A minibinder against a HAD family phosphatase from Eubacteriales

Target sequence: MKGAIFDMDGTLLDSMQVWVHVGEQYLRNRGIEPEEGLGDVLFPMSMRDGAVYVKERYGLPDSPDTIVTDMDAIVFAAYRDEVLPKPGVAVYLESLKKRGIPMAVATATNRPMVEAALARTGLAGYFKQIFTCTEIGAGKERPDIYLAAAKALGTHPADTWVFEDALYAIKTAKAAGFYTVGLYDETSRNDQEAIAGLADCYVREIQSVPTQDCT

Starting binder, 91 residues: SALEKLEEVIEEAEDPDISDEELYEKLKEASEELLKELEEDENVEESDIKFVKKQINYYFKFLKKRIGNPNFRRYIRKIAKSFKDFYKVFR

This is the structural model for those sequences.
């Protein structure tokens, strides 16, 4: 390992449940008790499609754009004030820093939320640079963000480790020649077998990653 | 031991008869024992002790502002588990 690239949500931060439950939290903020399981219905939807669904399902007077704005504010506040690092993350990043391993973030989350969360959790100082899919102009179905991060670290893909929780992102990083470490997140629990078969290493907690290699 | 105190805090976080203030103080006591055990261990580097002190300081600032928060006990459990990781990794 000569460089490390970290996904943020579900990898560095215990933040995926914020996205699962934002529609339910929106309803509770308005004094409406959400139906059981609503989060599982909404989670695969885009924010806007979820807003339309909630508007129609609950007879809300607000426009979908207003609902999206209010849900975005809920998510931002959770990143700013509540989200904690996943187990073992701070210890692991400190160990890589001691080894002189340069590190970067590659995230689908927008820069204001990323910066608020990393500043509050004290993790921001570990990373040479933060890359967002919006600023790169490509999602993680393309290798662009990982290649840009490796270039900024001054490392080749073959010597650079990518830490991710999502199967599709692991596929992209592996196809681009990176060493891939899959990290368990509850929101990807149904992909465990596929991730374990594809990633170079798959662990429940990041501190379980061997310092030399994975099985 | 610090590990036993941390396990006790995790269990007590689910006991409604123990207040948020009591959980906060018990976790603080456990963190002090953790630091003492790390400081007494000749195999633990000073830089690791400094890192753990910094993390403990961050977490208690976070918790103090959130006493009475509906999520406080969930935070206590997660943070106690993080302190157990310090024990496991550095000792």
């Amino acid at each position: 390992m000569k460089g490390a690239i970290f996904d943020m949500d579900g990898t560095l931060l215990d933040s995926m449940q914020v996205w699962v439950h934002v529609g339910e939290q929106y309803l509770r903020n308005r004094g409406i008790e959400p139906e059981e399981g609503l989060g599982d219905v909404l989670f695969p939807m885009s924010m806007r499609d979820g807003a339309v669904y909630v508007k129609e399902r609950y007879g809300l007077p607000d426009s979908p754009d207003t609902i999206v704005t209010d849900m975005d504010a809920i998510v931002f506040a959770a990143y700013r004030d509540e989200v904690l690092p996943k187990p073992g993350v701070a210890v692991y990043l400190e160990s890589l820093k001691k080894r002189g391993i340069p590190m970067a973030v590659a995230t689908a989350t927008n820069r204001p939320m990323v910066e608020a969360a990393l500043a509050r959790t004290g993790l921001a100082g570990y990373f040479k640079q933060i890359f967002t899919c919006t600023e790169i102009g490509a999602g993680k179905e393309r290798p662009d963000i990982y290649l840009a991060a490796a270039k900024a670290l001054g490392t080749h893909p073959a010597d650079t480790w990518v830490f991710e929780d999502a199967l599709y992102a692991i596929k992209t990083a592996k196809a681009a020649g990176f060493y891939t470490v899959g990290l368990y997140d509850e929101t990807s629990r149904n992909d465990q077998e596929a991730i374990a078969g594809l990633a170079d290493c798959y662990v429940r907690e990041i501190q379980s990653v061997p310092t030399q290699d994975c099985t | 031991s610090a590990l036993e105190k941390l396990e006790e805090v995790i269990e007590e976080a689910e006991d409604p008869d123990i207040s948020d203030e009591e959980l906060y103080e018990k976790l603080k006591e456990a963190s002090e024992e953790l630091l003492k055990e790390l400081e007494e261990d000749e195999n633990v580097e000073e830089s690791d002790i400094k890192f753990v002190k910094k993390q403990i300081n961050y977490y208690f600032k976070f918790l103090k502002k959130r006493i009475g928060n509906p999520n406080f006990r969930r935070y206590i459990r997660k943070i106690a588990k993080s302190f157990k990781d310090f024990y496991k990794v550095f000792r």

The site on the phosphatase combined nonpolar residues, including Leu84 and Pro87 in a loop and Ala90 and Val91 in a helix, with polar ones such as Asp14, Asp81, Glu82, Glu94, Lys98, Arg120, Thr121 and Gln207. The binder faced it mainly with helices 3 and 4. All structures were models, and every gain, loss or preservation of binding was computed, not measured. Each mutant was made from the best design so far, initially the starting binder, and compared with it.

Mutant 1 carried p.Gln55Val, in binder helix 3, where the glutamine had only grazed target Ala90. Predicted affinity fell, and the replacement was dropped. The mutant could not be placed reliably on the target. So marginal a contact did not explain the result, although valine's modest helix propensity may have contributed.

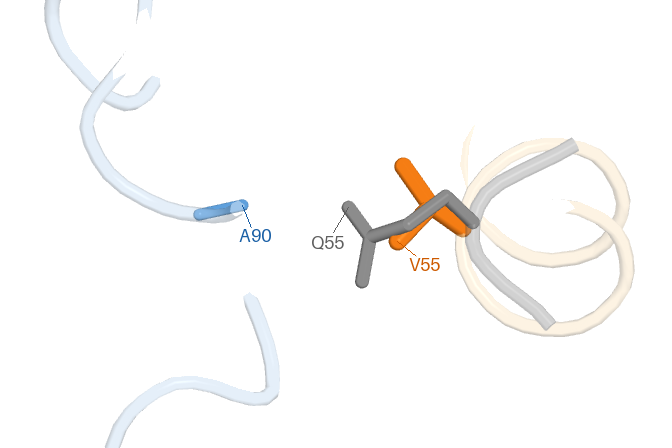
The p.Gln55Val replacement near target Ala90, with the old side chain gray, the new one orange and target residues blue, as in all close-ups. Only one of the repeated predictions is pictured each time, with dashes for its possible hydrogen bonds; some don't hold up in repeat predictions, and the text doesn't count them.

Mutant 2 combined p.Phe51His + p.Ile79Val. Phe51, in helix 3, had packed against target Ala90, Val91 and Glu94, and Ile79, in helix 4, against target Leu84. Predicted affinity fell sharply, and neither replacement was kept. No dependable binding mode emerged. Both changes reduced nonpolar surface, but this mutant could not separate their effects.

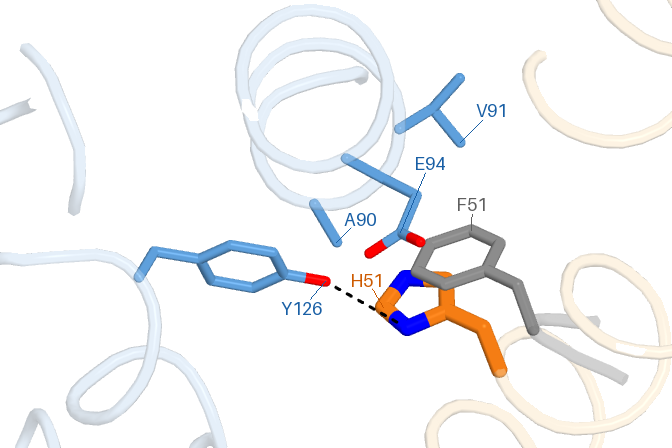
The p.Phe51His replacement with target Ala90, Val91, Glu94 and Tyr126.

Mutant 3 carried p.Phe51His alone, exchanging the ring that lay on target Ala90, Val91 and Glu94. Again there was a large fall in predicted affinity, and phenylalanine stayed. The complex was as before too uncertain to interpret, so this replacement was sufficient for such a loss without p.Ile79Val. The smaller, polar imidazole was probably a poor cover for a largely hydrocarbon patch.

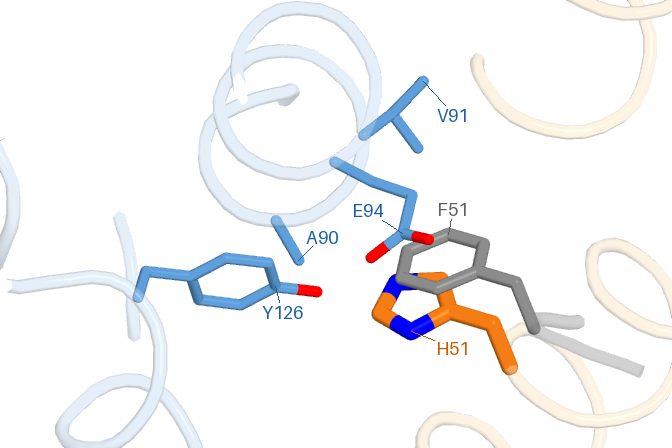
The p.Phe51His replacement beside target Ala90, Val91, Glu94 and Tyr126.

Mutant 4 paired p.Phe62Tyr + p.Asn71Thr. Phe62, in helix 3, had rested on target Leu84, while Asn71, in helix 4, had brushed target Glu82. Predicted affinity fell steeply, and the pair was discarded. With no trustworthy model of the complex, neither the added hydroxyl nor the branched threonine could be singled out as the cause.

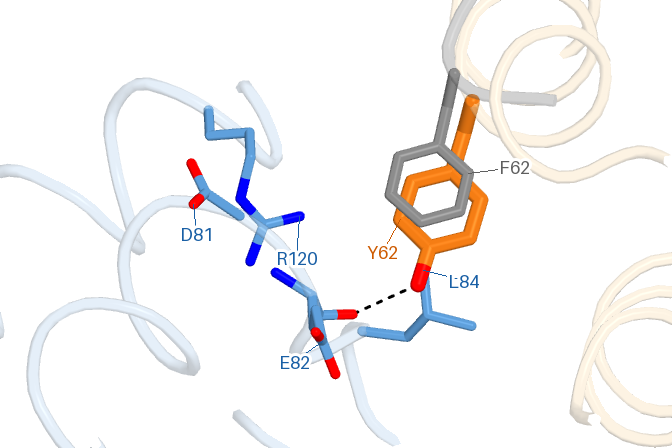
The p.Phe62Tyr replacement with target Asp81, Glu82, Leu84 and Arg120.

Mutant 5 introduced p.Tyr75Leu + p.Asp85Leu, both in helix 4. Tyr75 had lightly touched target Glu82 and Leu84; Asp85 had hydrogen-bonded to target Gln207 while lying near the like charge of target Glu205. Predicted affinity was essentially unchanged, and the starting binder was retained. Leu75 skimmed target Leu84, and Leu85 packed on target Gln207. Relief of charge repulsion may have offset the lost hydrogen bond, or neither mattered much.

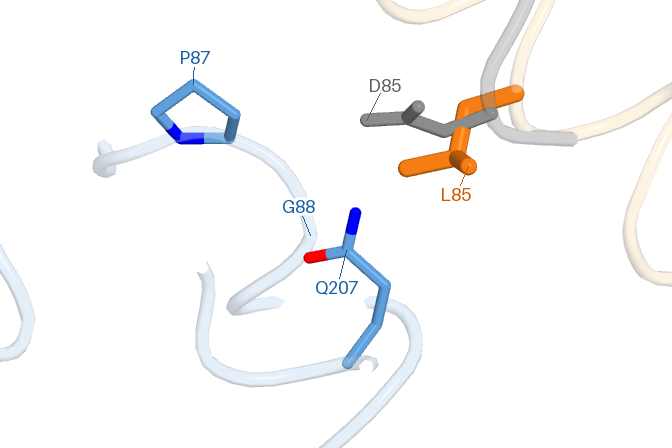
The p.Asp85Leu replacement with target Pro87, Gly88 and Gln207.

Mutant 6 altered helix 3 with p.Ser47Thr + p.Gln55Leu + p.Tyr58Ser. Ser47 had hydrogen-bonded to target Lys98, and Gln55 had just reached target Ala90. Tyr58 had packed on target Arg120 and Thr121 and hydrogen-bonded to that arginine, including its backbone. Predicted affinity fell, so the set was not kept. Leu55 packed on target Ala90, but Thr47 scarcely met target Lys98, and Ser58 made no lasting contact. The losses plausibly outweighed the new packing, though their shares were unknown.

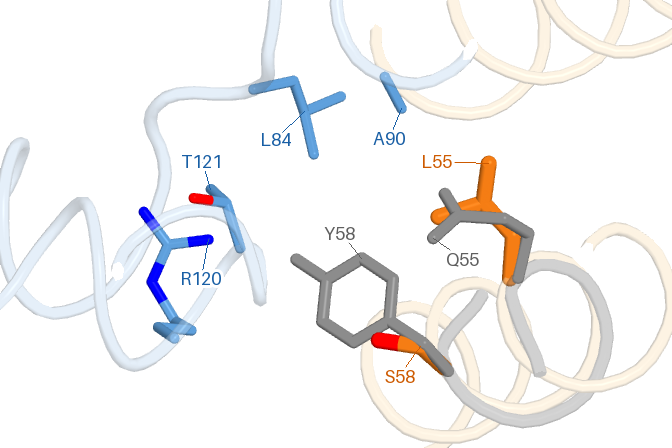
The p.Tyr58Ser and p.Gln55Leu replacements with target Leu84, Ala90, Arg120 and Thr121.

Mutant 7 carried p.Arg66His + p.Phe90Tyr. Arg66, in helix 3, had hydrogen-bonded to the backbone of target Asp81, and Phe90, in helix 4, had packed on target Val91. Predicted affinity rose markedly, making this the best design so far. His66 kept the backbone hydrogen bond and Tyr90 kept the packing. These preserved contacts did not explain the gain, and neither replacement could be credited alone.

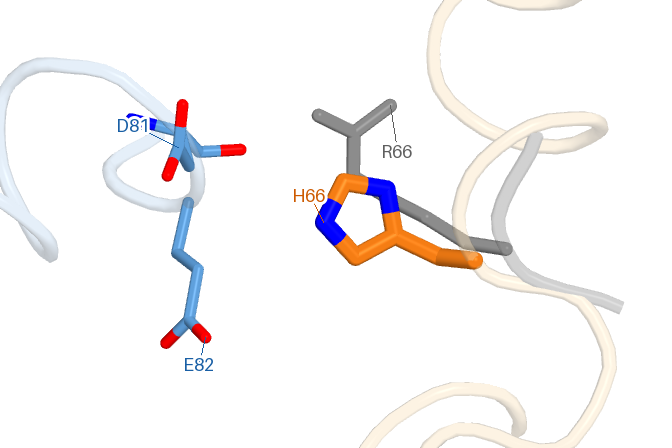
The p.Arg66His replacement beside target Asp81 and Glu82.

Mutant 8 tested p.Tyr58Arg + p.Phe62Trp. In the best design so far, Tyr58 only skirted target Arg120 and Thr121, while Phe62 packed on target Glu82 and Leu84. A large fall in predicted affinity followed, and both replacements were set aside. Yet Arg58 packed on target Thr121 and Gly122, and Trp62 lay against target Glu82, Leu84 and Arg120 and hydrogen-bonded to the backbone of target Asp81. A positive charge near target Arg120, or the bulk of the indole, may have cost more than these contacts returned.

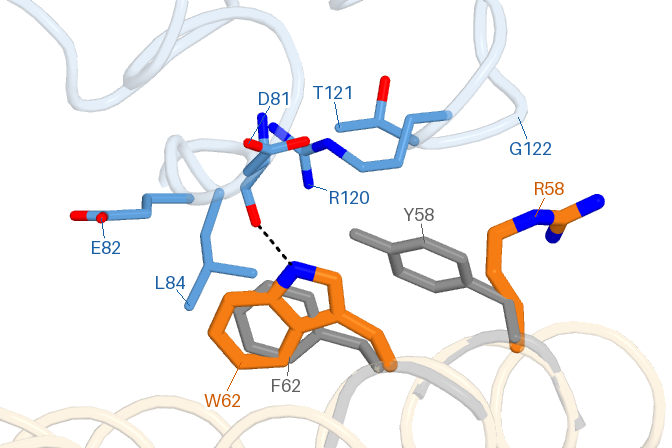
The p.Phe62Trp and p.Tyr58Arg replacements with target Asp81, Glu82, Leu84, Arg120, Thr121 and Gly122.

Mutant 9 carried p.Tyr58Phe, removing the hydroxyl from a ring in loose contact with target Arg120 and Thr121. Predicted affinity rose, and the replacement was carried forward. Phe58 packed on target Leu84, Arg120 and Thr121. A wholly nonpolar side chain probably settled more readily here, having no hydroxyl to strip of water.

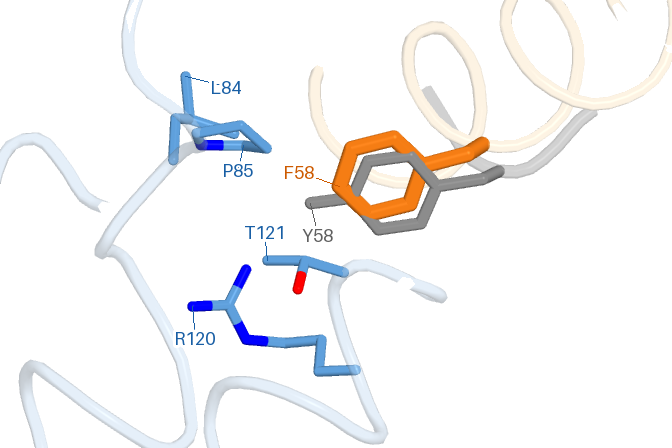
The p.Tyr58Phe replacement with target Leu84, Pro85, Arg120 and Thr121.

Mutant 10 introduced p.Phe58Ile, replacing the ring that now lay on target Leu84, Arg120 and Thr121. With a rise in predicted affinity, it became the best design so far. Ile58 packed only on target Thr121, while binder Glu45, in a loop, regained a salt bridge to target Lys98 seen in the starting complex. The position evidently needed no aromatic ring, and a compact hydrophobe may have let the binder seat better overall.

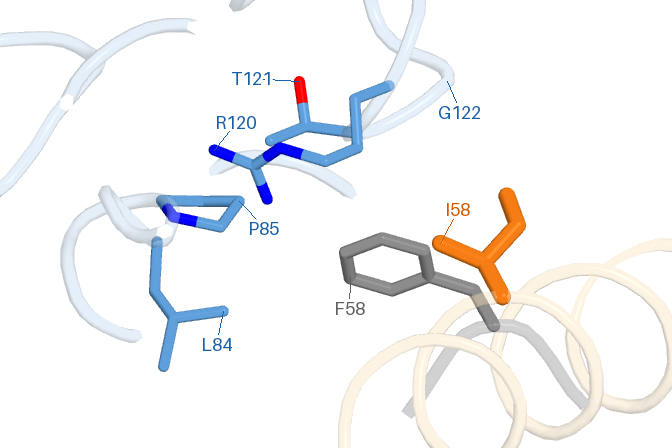
The p.Phe58Ile replacement with target Leu84, Pro85, Arg120, Thr121 and Gly122.

Mutant 11 combined p.Phe51Gln + p.Tyr75Asp. Phe51 had covered target Ala90, Val91 and Glu94, and Tyr75 by now packed on target Leu84. Predicted affinity fell heavily, and the pair was rejected. No convincing complex was obtained. Losing Phe51 could have been enough, as in mutant 3, but a carboxylate near target Leu84 and Glu82 may also have been unfavorable.

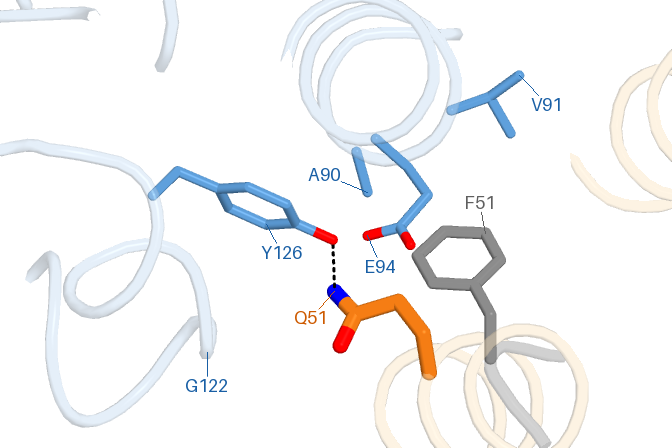
The p.Phe51Gln replacement with target Ala90, Val91, Glu94, Gly122 and Tyr126.

Mutant 12 carried p.Asp85Ala, at an aspartate that now made only glancing contact with target Gly88 and Gln207. Predicted affinity held about level, and mutant 10 remained the best design so far. Ala85 packed on target Gln207. Elsewhere, binder Tyr59 gained packing on target Leu84, binder Lys78 packed on target Pro87, and binder Arg74 formed a salt bridge with target Asp14. These additions brought no clear benefit, and the carboxylate appeared dispensable.

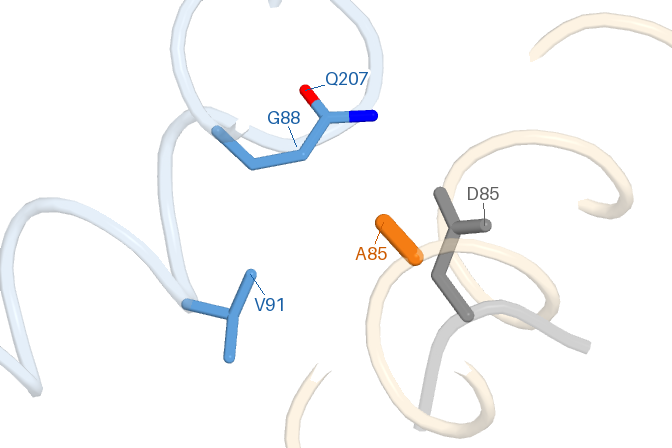
The p.Asp85Ala replacement with target Gly88, Val91 and Gln207.

Mutant 13 carried p.Asp48Tyr + p.Phe51Asn + p.Tyr90Ile. Asp48, in helix 3, had formed a salt bridge with target Lys98; Phe51 had packed on target Ala90, Val91 and Glu94, and Tyr90 on the same valine. The fall in predicted affinity was large, and none of the replacements was kept. The binder's placement became uncertain. A polar residue at position 51 again accompanied a severe loss, although the removed charge and the change at position 90 could have contributed.

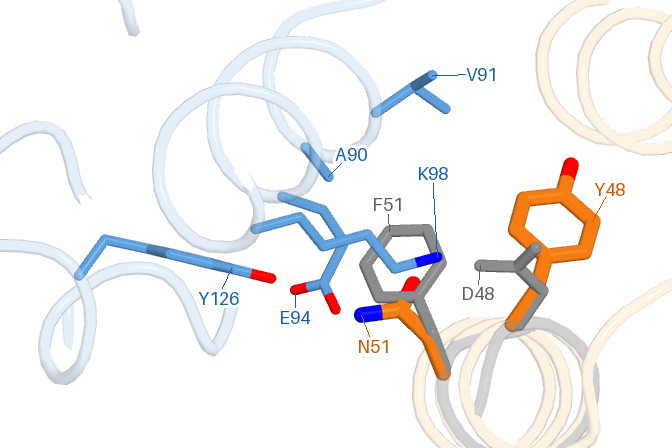
The p.Phe51Asn and p.Asp48Tyr replacements, laid onto the earlier design's pose, with target Ala90, Val91, Glu94, Lys98 and Tyr126.

Mutant 14 altered helix 4 with p.Lys78Asn + p.Asp85Ala + p.Phe86Ile. Lys78 had formed a salt bridge with target Asp14, Asp85 had grazed target Gly88 and Gln207, and Phe86 had packed on target Val91. Predicted affinity rose, and all three replacements were adopted. Asn78 packed on target Leu84 and Pro87 and hydrogen-bonded to the backbone of target Pro85; Ala85 lay on target Gln207 and Ile86 on target Val91. Binder Tyr75 gained a hydrogen bond to target Glu82, and the Tyr59 and Arg74 contacts of mutant 12 returned. Since p.Asp85Ala alone had been neutral, the gain probably involved one or both of the other replacements, perhaps through the short amide's fit against the loop.

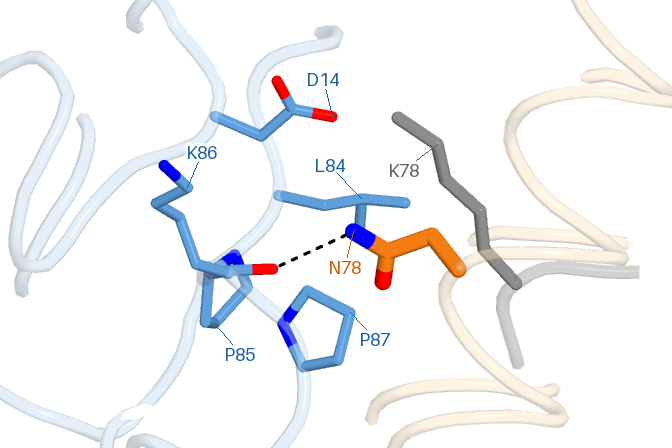
The p.Lys78Asn replacement with target Asp14, Leu84, Pro85, Lys86 and Pro87.

Mutant 15 combined p.Phe62Tyr + p.Arg74Tyr + p.Lys81Thr. Phe62 had packed on target Glu82 and Leu84; in helix 4, Arg74 had formed a salt bridge with target Asp14, and Lys81 had rested on target Pro87. Predicted affinity scarcely moved, and the set was not adopted. Tyr62 preserved the packing and added a hydrogen bond to the backbone of target Glu82. Tyr74 packed on and hydrogen-bonded to target Asp14, and Thr81 stayed on target Pro87. The exchanges seemed roughly equivalent, and tyrosine at position 62 was tolerated in this setting, unlike the combination in mutant 4.

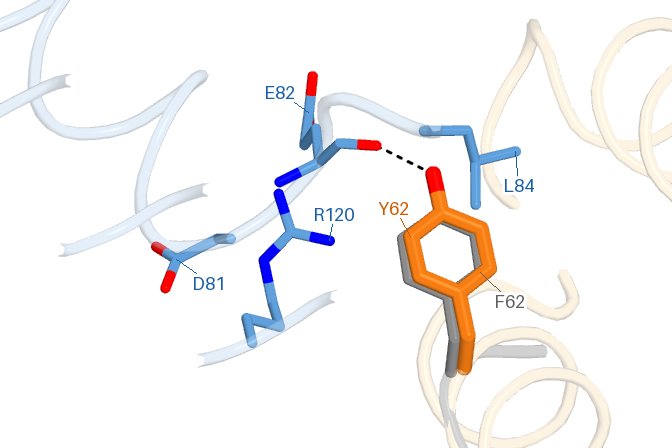
The p.Phe62Tyr replacement beside target Asp81, Glu82, Leu84 and Arg120.

The best design overall was mutant 14, carrying p.Tyr58Ile + p.Arg66His + p.Lys78Asn + p.Asp85Ala + p.Phe86Ile + p.Phe90Tyr. Its interface was modelled with confidence, and its predicted affinity lay far above that of the starting binder.

Final sequence: SALEKLEEVIEEAEDPDISDEELYEKLKEASEELLKELEEDENVEESDIKFVKKQINIYFKFLKKHIGNPNFRRYIRNIAKSFKAIYKVYR

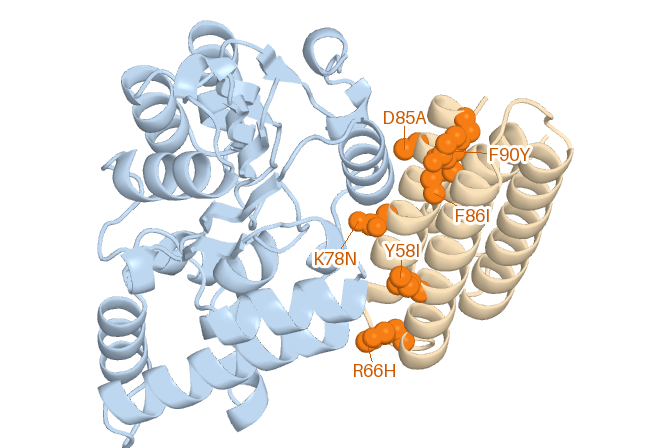
The final complex, with the target pale blue, the binder pale orange and side chains that differ from the start as orange spheres.

The predictions favored a binder that covered the nonpolar surfaces around target Val91 and Leu84. On the first, binder Phe51 had the clearest support, with Ile86, Val89 and Tyr90 packing alongside. On the second lay binder Tyr59, Phe62, Tyr75 and Ile79, together with Asn78, whose small polar side chain also bonded to the loop backbone. Binder position 58 favored a nonpolar residue against target Thr121, isoleucine over phenylalanine over tyrosine. Position 85 did not need its acid.

Polar contacts completed the favored design: binder Glu45 and Asp48 with target Lys98, binder Arg74 with target Asp14, and binder His66 with the backbone of target Asp81. His66 and Tyr90 were supported only as a pair. The predictions argued against polar residues at binder position 51 and valine at 55 and, less certainly because other replacements accompanied them, against serine or arginine at 58, tryptophan at 62 and aspartate at 75. Additional contacts did not by themselves ensure higher predicted affinity.